# Editing a minibinder against an Asgard glycine radical domain-containing protein

The starting design was an 89-residue minibinder that rested one strand and two helices against a glycine radical domain-containing protein from the Asgard group. Every structure and every effect on binding described here was computed, not measured.

Target sequence: MERPDYSALADILEEMNKEGGFRASILARDDGLLMASAASPTTNREVVAAMSGYVASTVERMRDELGLGQLRDITVRCYEGKAVFKKVPGTRQPFILAALMPKRIRYHARAIGKAATKIRHLMK

Starting binder: NNKKRYVGENDKEADEQYRKVTAIQAKVYRNFISDPKNSPKSKIGEAKTFLKLLKSQIEHVKDPKTKEKFKKIYKEAEEDLKKFEKEAQ

Modelled complex:
């Protein structure tokens, strides 16, 4: 199979941002390679992607030690905002979907889950 | 439009992204292990995380010079891990 059409990934992220009210989103491999993004120019997208890989790897070690089973997602709540890192299920390569949002956004799971499903189908 | 497509559509672009990724992650790692407030046991965990990330980056990068640079960083982090393991005993 030739390379997948990565241009559709950015469209999925933009749609997710609109649906969820997110400031920025990225798709990265679990080692931090940035695959796609939807964010303003002020967002350091490479840093978000690199940190997605780092955070996921750290939490994978932690959840394994605690016997929590398979990692689904990580939510980080800060005074100035919130970040969610979701492992995209069912893809050949391990991807992480990250979304940055204002703390006023309470219900992020539907938008992120819909986007993850679209990415899974595109990236099988 | 705020969309930006990042793809490893060719090896040069993917390798450039990996150089940026590795630099960011190495800075996080080095800052952590340099902080005397962090225990040897916590530094073990940090080194294991960084080594896992580097292993994937070494496997995927194509440019031989970049690959050798990453392997050198990997070897240095392995030596760090051995040191932290001794300190944690």
């Amino acid at each position: 199979m030739e390379r997948p059409d990565y241009s559709a990934l950015a469209d999925i992220l933009e749609e997710m941002n609109k649906e969820g009210g997110f400031r920025a989103s990225i798709l990265a491999r679990d080692d931090g390679l940035l695959m796609a993004s939807a964010a303003s120019p002020t967002t350091n997208r490479e840093v978000v992607a690199a940190m997605s890989g780092y955070v996921a790897s750290t939490v994978e070690r932690m959840r394994d030690e605690l016997g929590l089973g398979q990692l689904r997602d990580i939510t980080v709540r800060c005074y100035e905002g919130k970040a969610v890192f979701k492992k995209v299920p069912g893809t050949r390569q391990p991807f992480i979907l990250a979304a940055l949002m204002p703390k006023r956004i309470r219900y992020h799971a539907r938008a992120i889950g819909k986007a993850a499903t679209k990415i899974r189908h595109l990236m099988k | 439009n705020n969309k930006k497509r990042y793809v490893g559509e060719n090896d040069k672009e993917a390798d450039e992204q990996y150089r940026k990724v590795t630099a960011i992650q190495a800075k996080v790692y080095r800052n952590f292990i340099s902080d005397p407030k962090n225990s040897p046991k916590s530094k073990i965990g940090e080194a294991k995380t960084f080594l896992k990330l580097l292993k994937s980056q070494i496997e995927h990068v194509k440019d031989p010079k970049t690959k050798e640079k990453f392997k050198k960083i990997y070897k240095e982090a392995e030596e760090d891990l051995k040191k932290f393991e001794k300190e944690a005993q």

The binder's strand made backbone hydrogen bonds with target Ser37. Its first helix set Ile24 and Val28 against a target helix bearing Val47, Ala50, Met51 and Tyr54, and its second added Thr49 and Leu53. Binder Tyr18, Gln25, Ser56 and Gln57 all hydrogen-bonded to Asp31 in a target loop.

Each step was made from, and compared with, the best design so far, called the reference.

## Step 1: Lys3Arg, Lys52Gln, Leu53Lys and Gln57Val

This variant showed a predicted loss in affinity. Arg3 kept the salt bridges to target Asp11 and Glu14, and position 52 stayed peripheral. Lys53 gained a salt bridge to target Asp30 but brought a charge where leucine had packed against Gly53 and Tyr54. Val57 lost the hydrogen bond to the target's Asp31 backbone. Either change could have contributed.

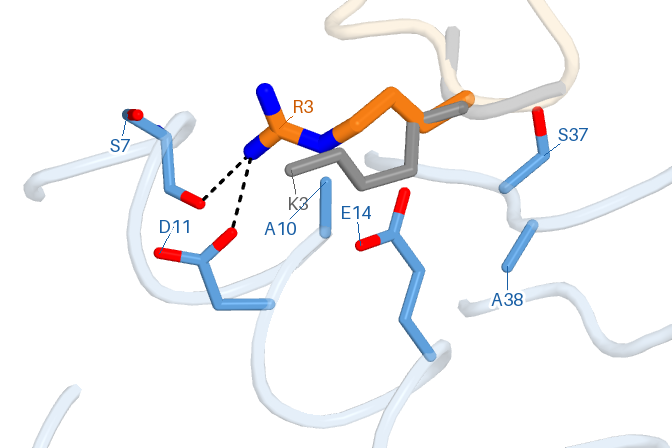
Lys3Arg near target Asp11 and Glu14, with the old side chain gray, the new one orange and target residues blue. Each close-up shows one of several predicted models, with close polar atoms joined by dashes; the text goes by what most predictions agree on, which may be fewer bonds.

## Step 2: Glu46Asn and Thr49Ile

Introducing this pair decreased the binder's predicted affinity. Asn46 preserved glutamate's hydrogen bond and packing with target Tyr54. Ile49 touched target Tyr54 and Thr58 but, lacking threonine's hydroxyl, lost the hydrogen bond to Arg61. Binder Gly45 also let go of that arginine, suggesting a cost in polar contacts.

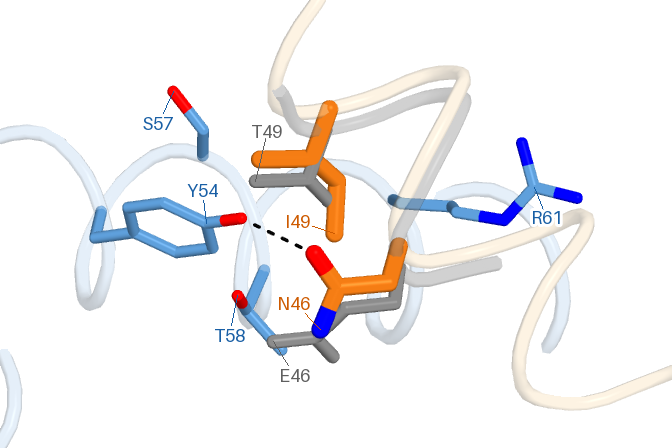
Thr49Ile and Glu46Asn beside target Tyr54, Thr58 and Arg61.

## Step 3: Asn2Lys, Tyr6Phe, Val7Asn and Gln17Leu

Predicted binding after these edits was about the same, so the reference stayed. The pose shifted: Lys2 lost asparagine's hydrogen bonds to target Ala39 and Arg45, while Asn7 gained a backbone bond to Met35. Phe6 still lay against target Met35, and Leu17 against Leu33. Gains and losses may have cancelled.

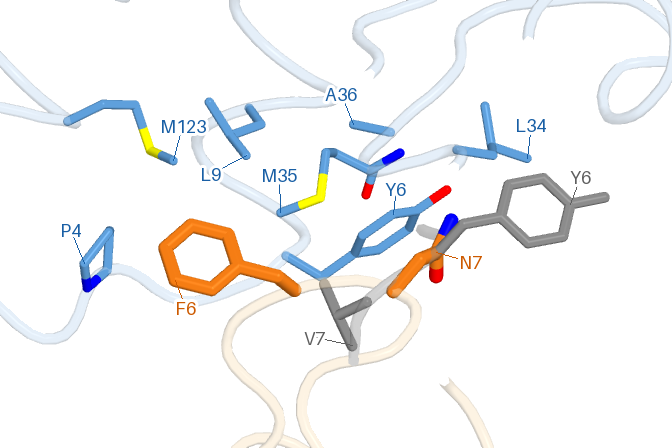
Tyr6Phe and Val7Asn near target Pro4, Tyr6 and Met35, with the old binder laid onto the new pose.

## Step 4: Lys4Met, Glu9Arg, Ile24Arg and Glu46Gly

The binder carrying these edits was predicted to underperform the reference. Met4 stayed against target Arg45 but lost its backbone pairing with Ser37, and Arg9 still bonded to target Arg3. Arg24 placed a charge by the target's nonpolar Val47 and Ala50, while Gly46 gave up the hydrogen bond and packing with target Tyr54. No single cause could be separated out.

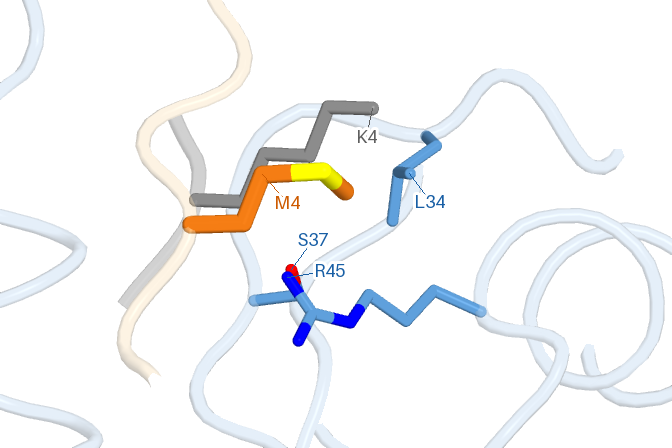
Lys4Met beside target Leu34, Ser37 and Arg45.

## Step 5: Lys4Gly, Tyr6Phe, Val28Ser and His60Asn

This combination came out with lower computed affinity. Gly4 no longer rested on target Arg45, Ser28 scarcely reached Met51 and Tyr54, and Asn60 lost histidine's hold on target Arg29. Phe6 traded target Met35 for the target's own Tyr6. The smaller side chains probably left too little contact.

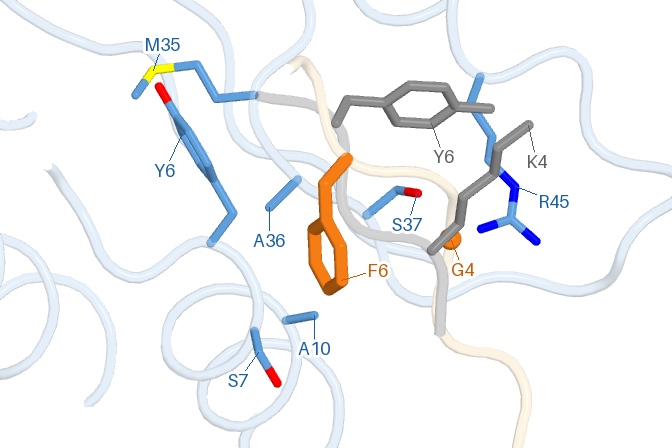
Tyr6Phe and Lys4Gly near target Tyr6, Met35, Ser37 and Arg45.

## Step 6: Gln25Ser and Gly45Glu

Making these edits sharply decreased predicted affinity. Gln25 had bridged the target's loop and helix, hydrogen-bonding to the backbones of Asp31 and Ala50; the shorter serine reached neither. Glu45 added a salt bridge to target Arg61, while binder His60 lost contact with target Arg29. The missing glutamine bridge was a plausible cause, though it was not tested alone.

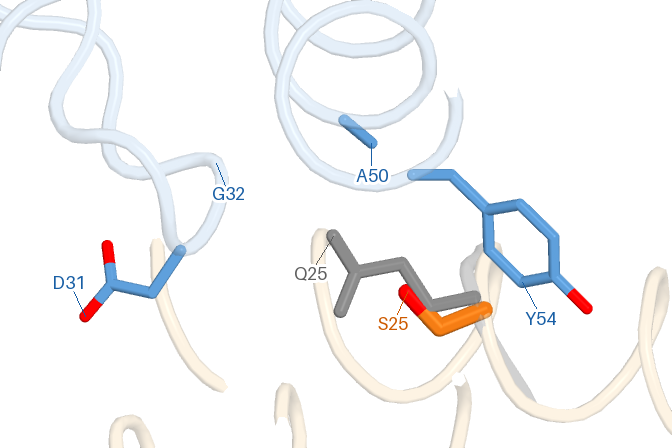
Gln25Ser among target Asp31, Gly32, Ala50 and Tyr54.

## Step 7: Arg5Met and Leu53Phe

Modelled binding after this pair was weaker. Met5 left target Tyr6 and Ser7 for Ser37 and Arg45. Phe53 kept most of leucine's neighbours but lost target Ser57, and binder Glu46 lost its hydrogen bond to target Tyr54. The larger ring may have fitted less well, or the strand's rearranged contacts may have been costly.

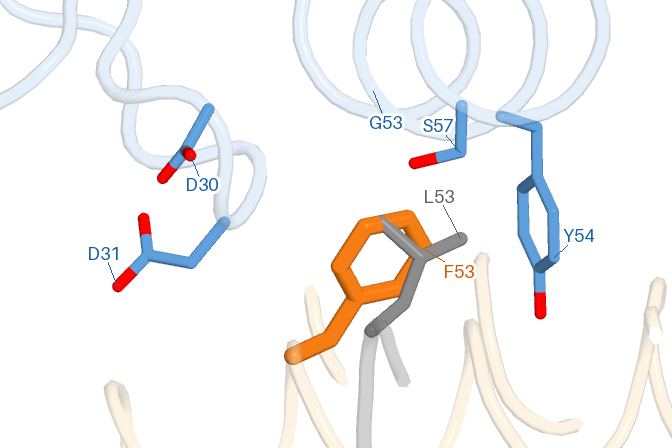
Leu53Phe against target Asp31, Gly53, Tyr54 and Ser57.

## Step 8: Asn2Ile, Lys3His, Glu9Tyr and Val21His

With these edits, the binder fell far behind the reference in predicted binding. It could not be placed reliably on the target, so no new contacts could explain the result. In the reference, Lys3 had formed salt bridges with target Asp11 and Glu14, and Val21 had sat against target Gly32, where histidine might have been too bulky.

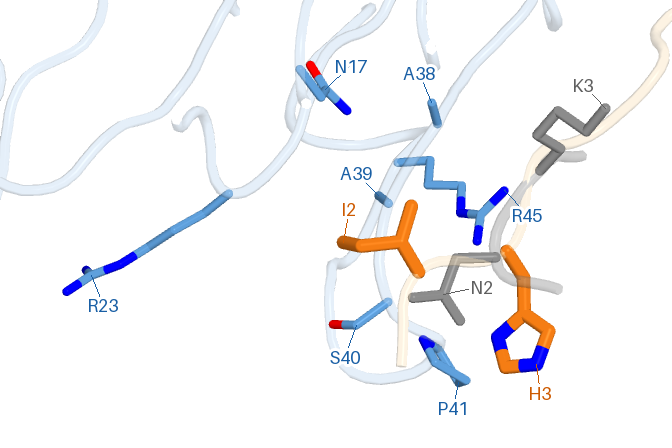
Lys3His and Asn2Ile with target Asn17, Ala39 and Arg45.

## Step 9: Lys4Tyr and Tyr18Val

This variant registered a loss in predicted affinity. Tyr4 still touched target Arg45 but no longer hydrogen-bonded to Ser37. Val18 retained contact with target Leu33, yet had no hydroxyl to replace tyrosine's bonds to Arg29 and Asp31. Both edits removed hydrogen bonds, and either could have mattered.

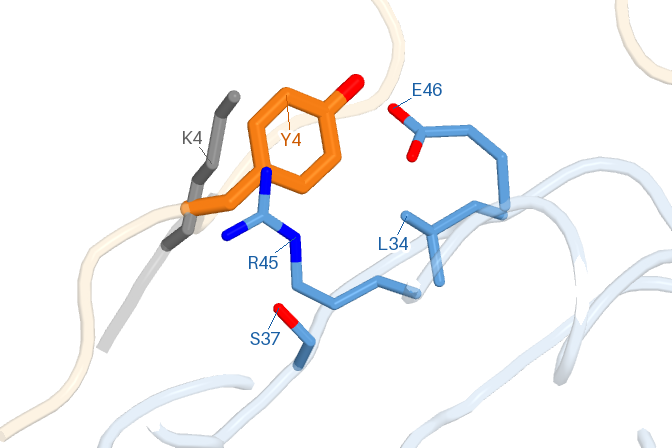
Lys4Tyr near target Leu34, Ser37 and Arg45.

## Step 10: Gln17Arg and Ile24Thr

Introducing these edits lowered computed affinity. Arg17 leaned on target Leu33 as glutamine had. Ile24 had spanned target Glu46, Val47 and Ala50, whereas the smaller, more polar threonine reached only Ala50. Reduced hydrophobic coverage seemed the likelier explanation.

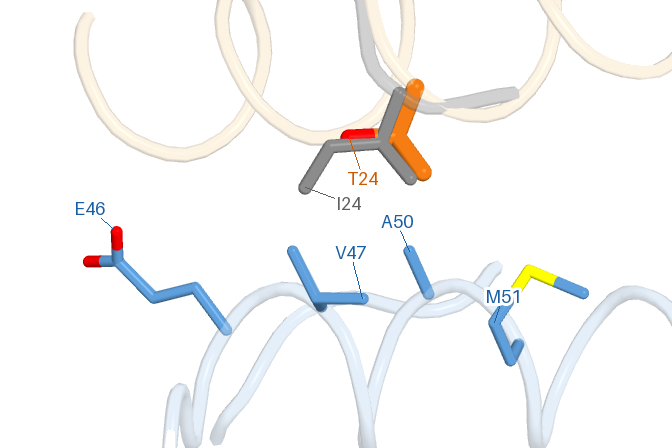
Ile24Thr facing target Glu46, Val47, Ala50 and Met51.

## Step 11: Tyr6Phe and Gly8Leu

Predicted binding after these edits was far stronger, and this design became the reference. Where Tyr6 had touched target Met35, Phe6 nestled among Leu34, Met35, Ala36 and Arg45 and paired its backbone with Ser37. Gly8 had hardly met the target; Leu8 packed against Leu33 and Met35 and made a backbone bond to Met35. Binder Lys4 now paired with target Ala39.

The strand thus lay along the target's strand in a new register, combining backbone pairing with hydrophobic packing. Tyr6Phe had appeared in steps 3 and 5 without a gain, so Leu8, or the two together, probably favored this arrangement.

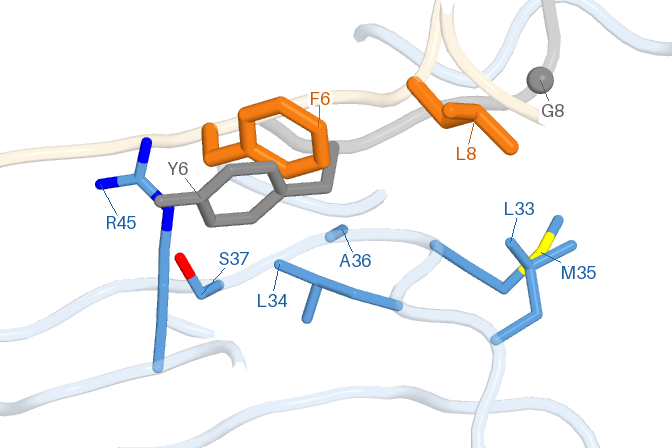
Tyr6Phe and Gly8Leu along target Leu33 to Ser37 and Arg45, with the old binder laid onto the new pose.

## Step 12: Asn1Gln, Asp11Glu, Ile24Tyr and Gln57Asn

The binder carrying this set was predicted to bind far less well than the new reference. Position 1 had no stable contact either way, and Glu11 lost aspartate's salt bridge to target Arg3. Tyr24 exchanged target Glu46 for Met51, and neighbouring binder Gln25 lost its bond to target Ala50, perhaps through crowding. The shorter Asn57 lost its bond to the target's Asp31 backbone.

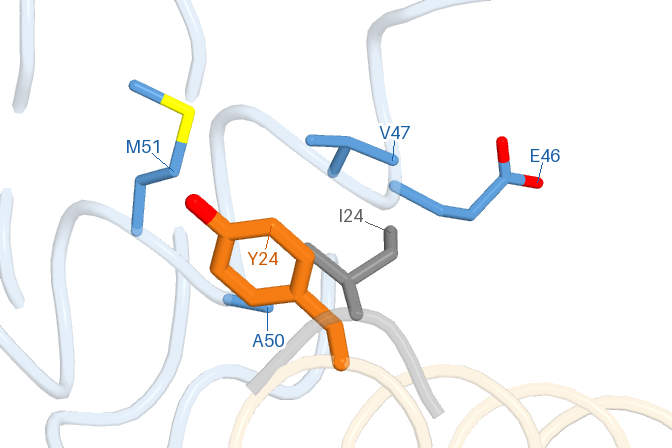
Ile24Tyr against target Glu46, Val47, Ala50 and Met51.

## Step 13: Lys4Tyr and Thr49Glu

This variant gave a loss in modelled affinity, which the edited residues' own contacts did not explain. Tyr4 kept the backbone bond to target Ala39 and added packing, while Glu49 replaced a hydrogen bond to target Arg61 with a salt bridge. The cost may have lain elsewhere: binder Asp11, Gly45 and Glu46 lost polar links to target Arg3, Arg61 and Tyr54, respectively.

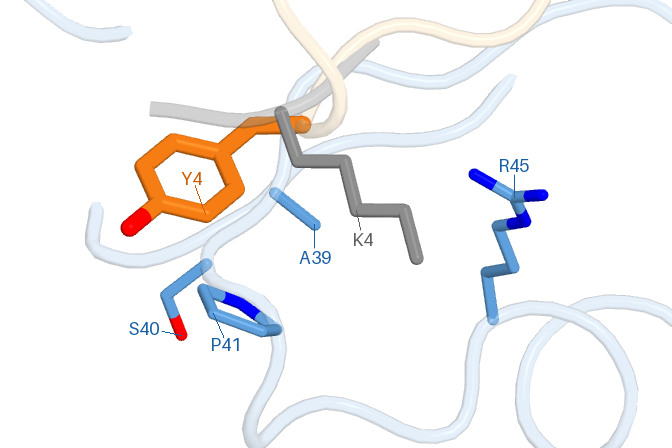
Lys4Tyr beside target Ala39, Ser40 and Pro41.

## Step 14: Lys4Glu and Arg5Lys

Introducing this pair left predicted affinity essentially unchanged, and the reference stood. Despite reversing the charge, Glu4 kept the backbone bond to target Ala39 and the contact with Pro41, neither of which requires a charge. Lys5 preserved arginine's salt bridges to target Asp11 and Glu14, suggesting that either positive side chain could serve.

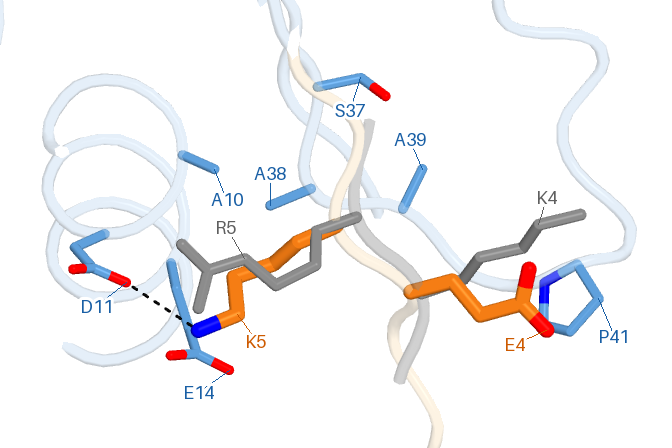
Arg5Lys and Lys4Glu near target Asp11, Glu14, Ala39 and Pro41.

## Step 15: Phe6Tyr, Thr49Tyr, Lys52Arg and Leu53Asn

Computed binding after these edits was far weaker. Tyr6 kept phenylalanine's contacts, so these offered no explanation. Tyr49 bonded to the backbone of target Gly53 and Tyr54 but lost Arg61, and Arg52 made no lasting contact. Asn53 touched only target Asp31, giving up leucine's packing against Gly53, Tyr54 and Ser57. That pointed, without proof, to the binder's second helix.

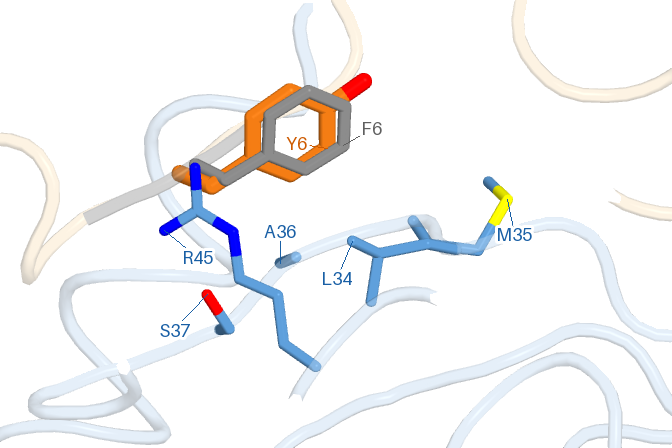
Phe6Tyr among target Leu34, Met35, Ala36 and Arg45.

## Step 16: Phe6Val and Glu46His

Carrying these edits, the binder trailed the reference by a wide margin in predicted binding. His46 maintained the hydrogen bond and packing with target Tyr54. Val6 still paired with target Ser37 and touched Arg45, but lost Leu34, Met35 and Ala36. Backbone pairing apparently could not make up for the missing ring.

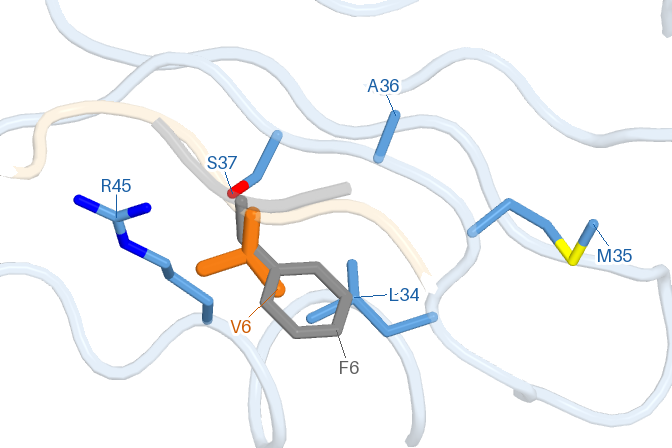
Phe6Val among target Leu34, Met35, Ser37 and Arg45.

## Step 17: Lys3Tyr, Lys4Glu, Val21Thr and Glu46Asn

This variant showed a predicted gain in affinity and became the reference. Lys3 had only grazed target Ala39; Tyr3 lay against Glu14, Asn17, Ala38 and Ala39 and hydrogen-bonded to the backbone of Phe22. Thr21, similar in shape to valine, kept the packing with target Gly32 and Ala50 while adding a bond to the Gly32 backbone. Glu4 and Asn46 preserved existing contacts, making Tyr3 and Thr21 the likelier contributors, though neither was isolated.

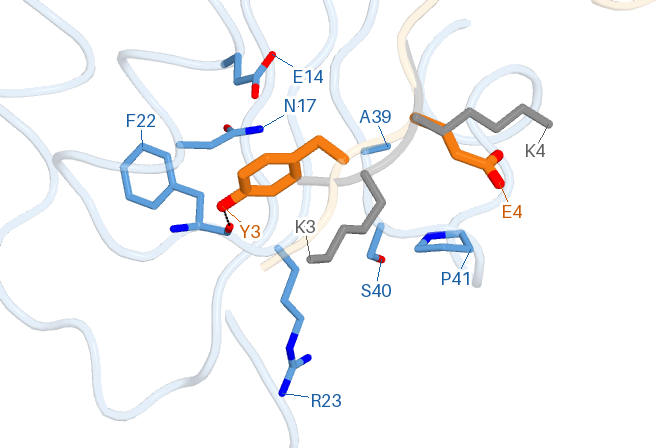
Lys3Tyr and Lys4Glu near target Glu14, Asn17, Phe22, Ala39 and Pro41.

## Step 18: Asn10Gln and Val28Ile

Introducing these edits greatly decreased predicted affinity. Position 10 had no stable target contact before or after. Ile28 kept target Tyr54 but lost Met51, the pose shifted, and binder Tyr3 came away from target Glu14, Asn17 and Phe22. One extra carbon in a snug site may have been enough to disturb distant contacts.

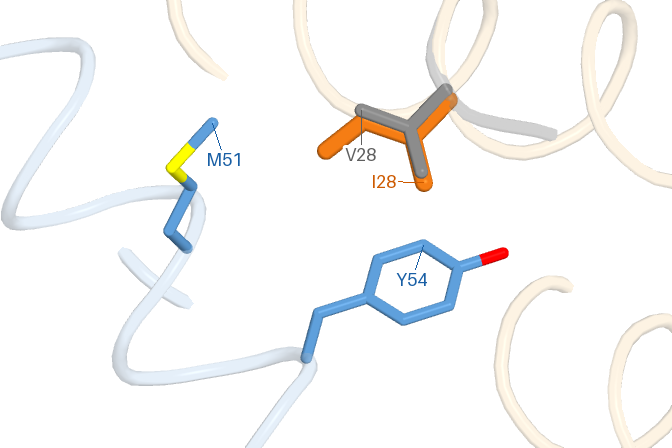
Val28Ile beside target Met51 and Tyr54.

## The final design: Lys3Tyr, Lys4Glu, Tyr6Phe, Gly8Leu, Val21Thr and Glu46Asn

The best design combined the edits of steps 11 and 17 and was predicted to bind far better than the start, with a confidently modelled interface.

Final binder: NNYERFVLENDKEADEQYRKTTAIQAKVYRNFISDPKNSPKSKIGNAKTFLKLLKSQIEHVKDPKTKEKFKKIYKEAEEDLKKFEKEAQ

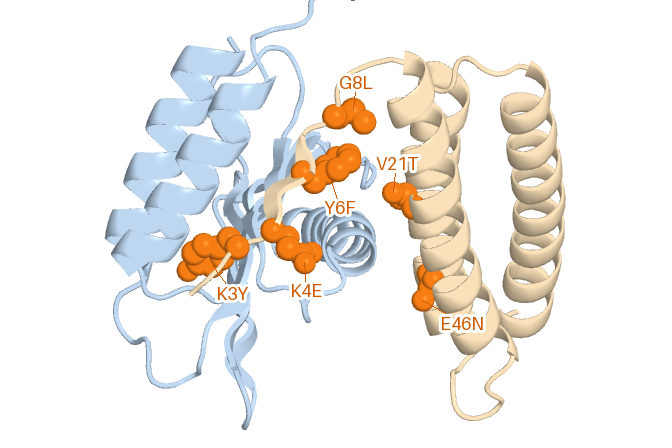
The final complex, with the target pale blue, the binder pale orange and side chains that differ from the start as orange spheres.

## What this target wants from a binder

The predictions favored a binder strand whose backbone paired with target Met35, Ser37 and Ala39. Along it, they favored phenylalanine at binder position 6 and leucine at 8 over the target's hydrophobic Leu33 to Ala36 stretch, a positive residue at 5 facing target Asp11 and Glu14, and tyrosine at 3. Position 4 accepted lysine or glutamate.

Against the target helix from Val47 to Tyr54, they favored closely fitted aliphatic side chains: binder Ile24, Val28 and Leu53. Around the target's Arg29 to Gly32 segment, the best design offered hydrogen bonds from Tyr18, Thr21, Gln25, Ser56, Gln57 and His60. Beside target Tyr54, binder position 46 accepted glutamate or asparagine, while every design that replaced Thr49 fared worse.

Because edits always came in groups, the cautions are inferences. The predictions argued against removing the ring at binder position 6, shortening Tyr18, Gln25 or Gln57, and changing size or polarity at 24, 28 or 53. New salt bridges to target Asp30 or Arg61 did not rescue designs that lost packing or hydrogen bonds elsewhere.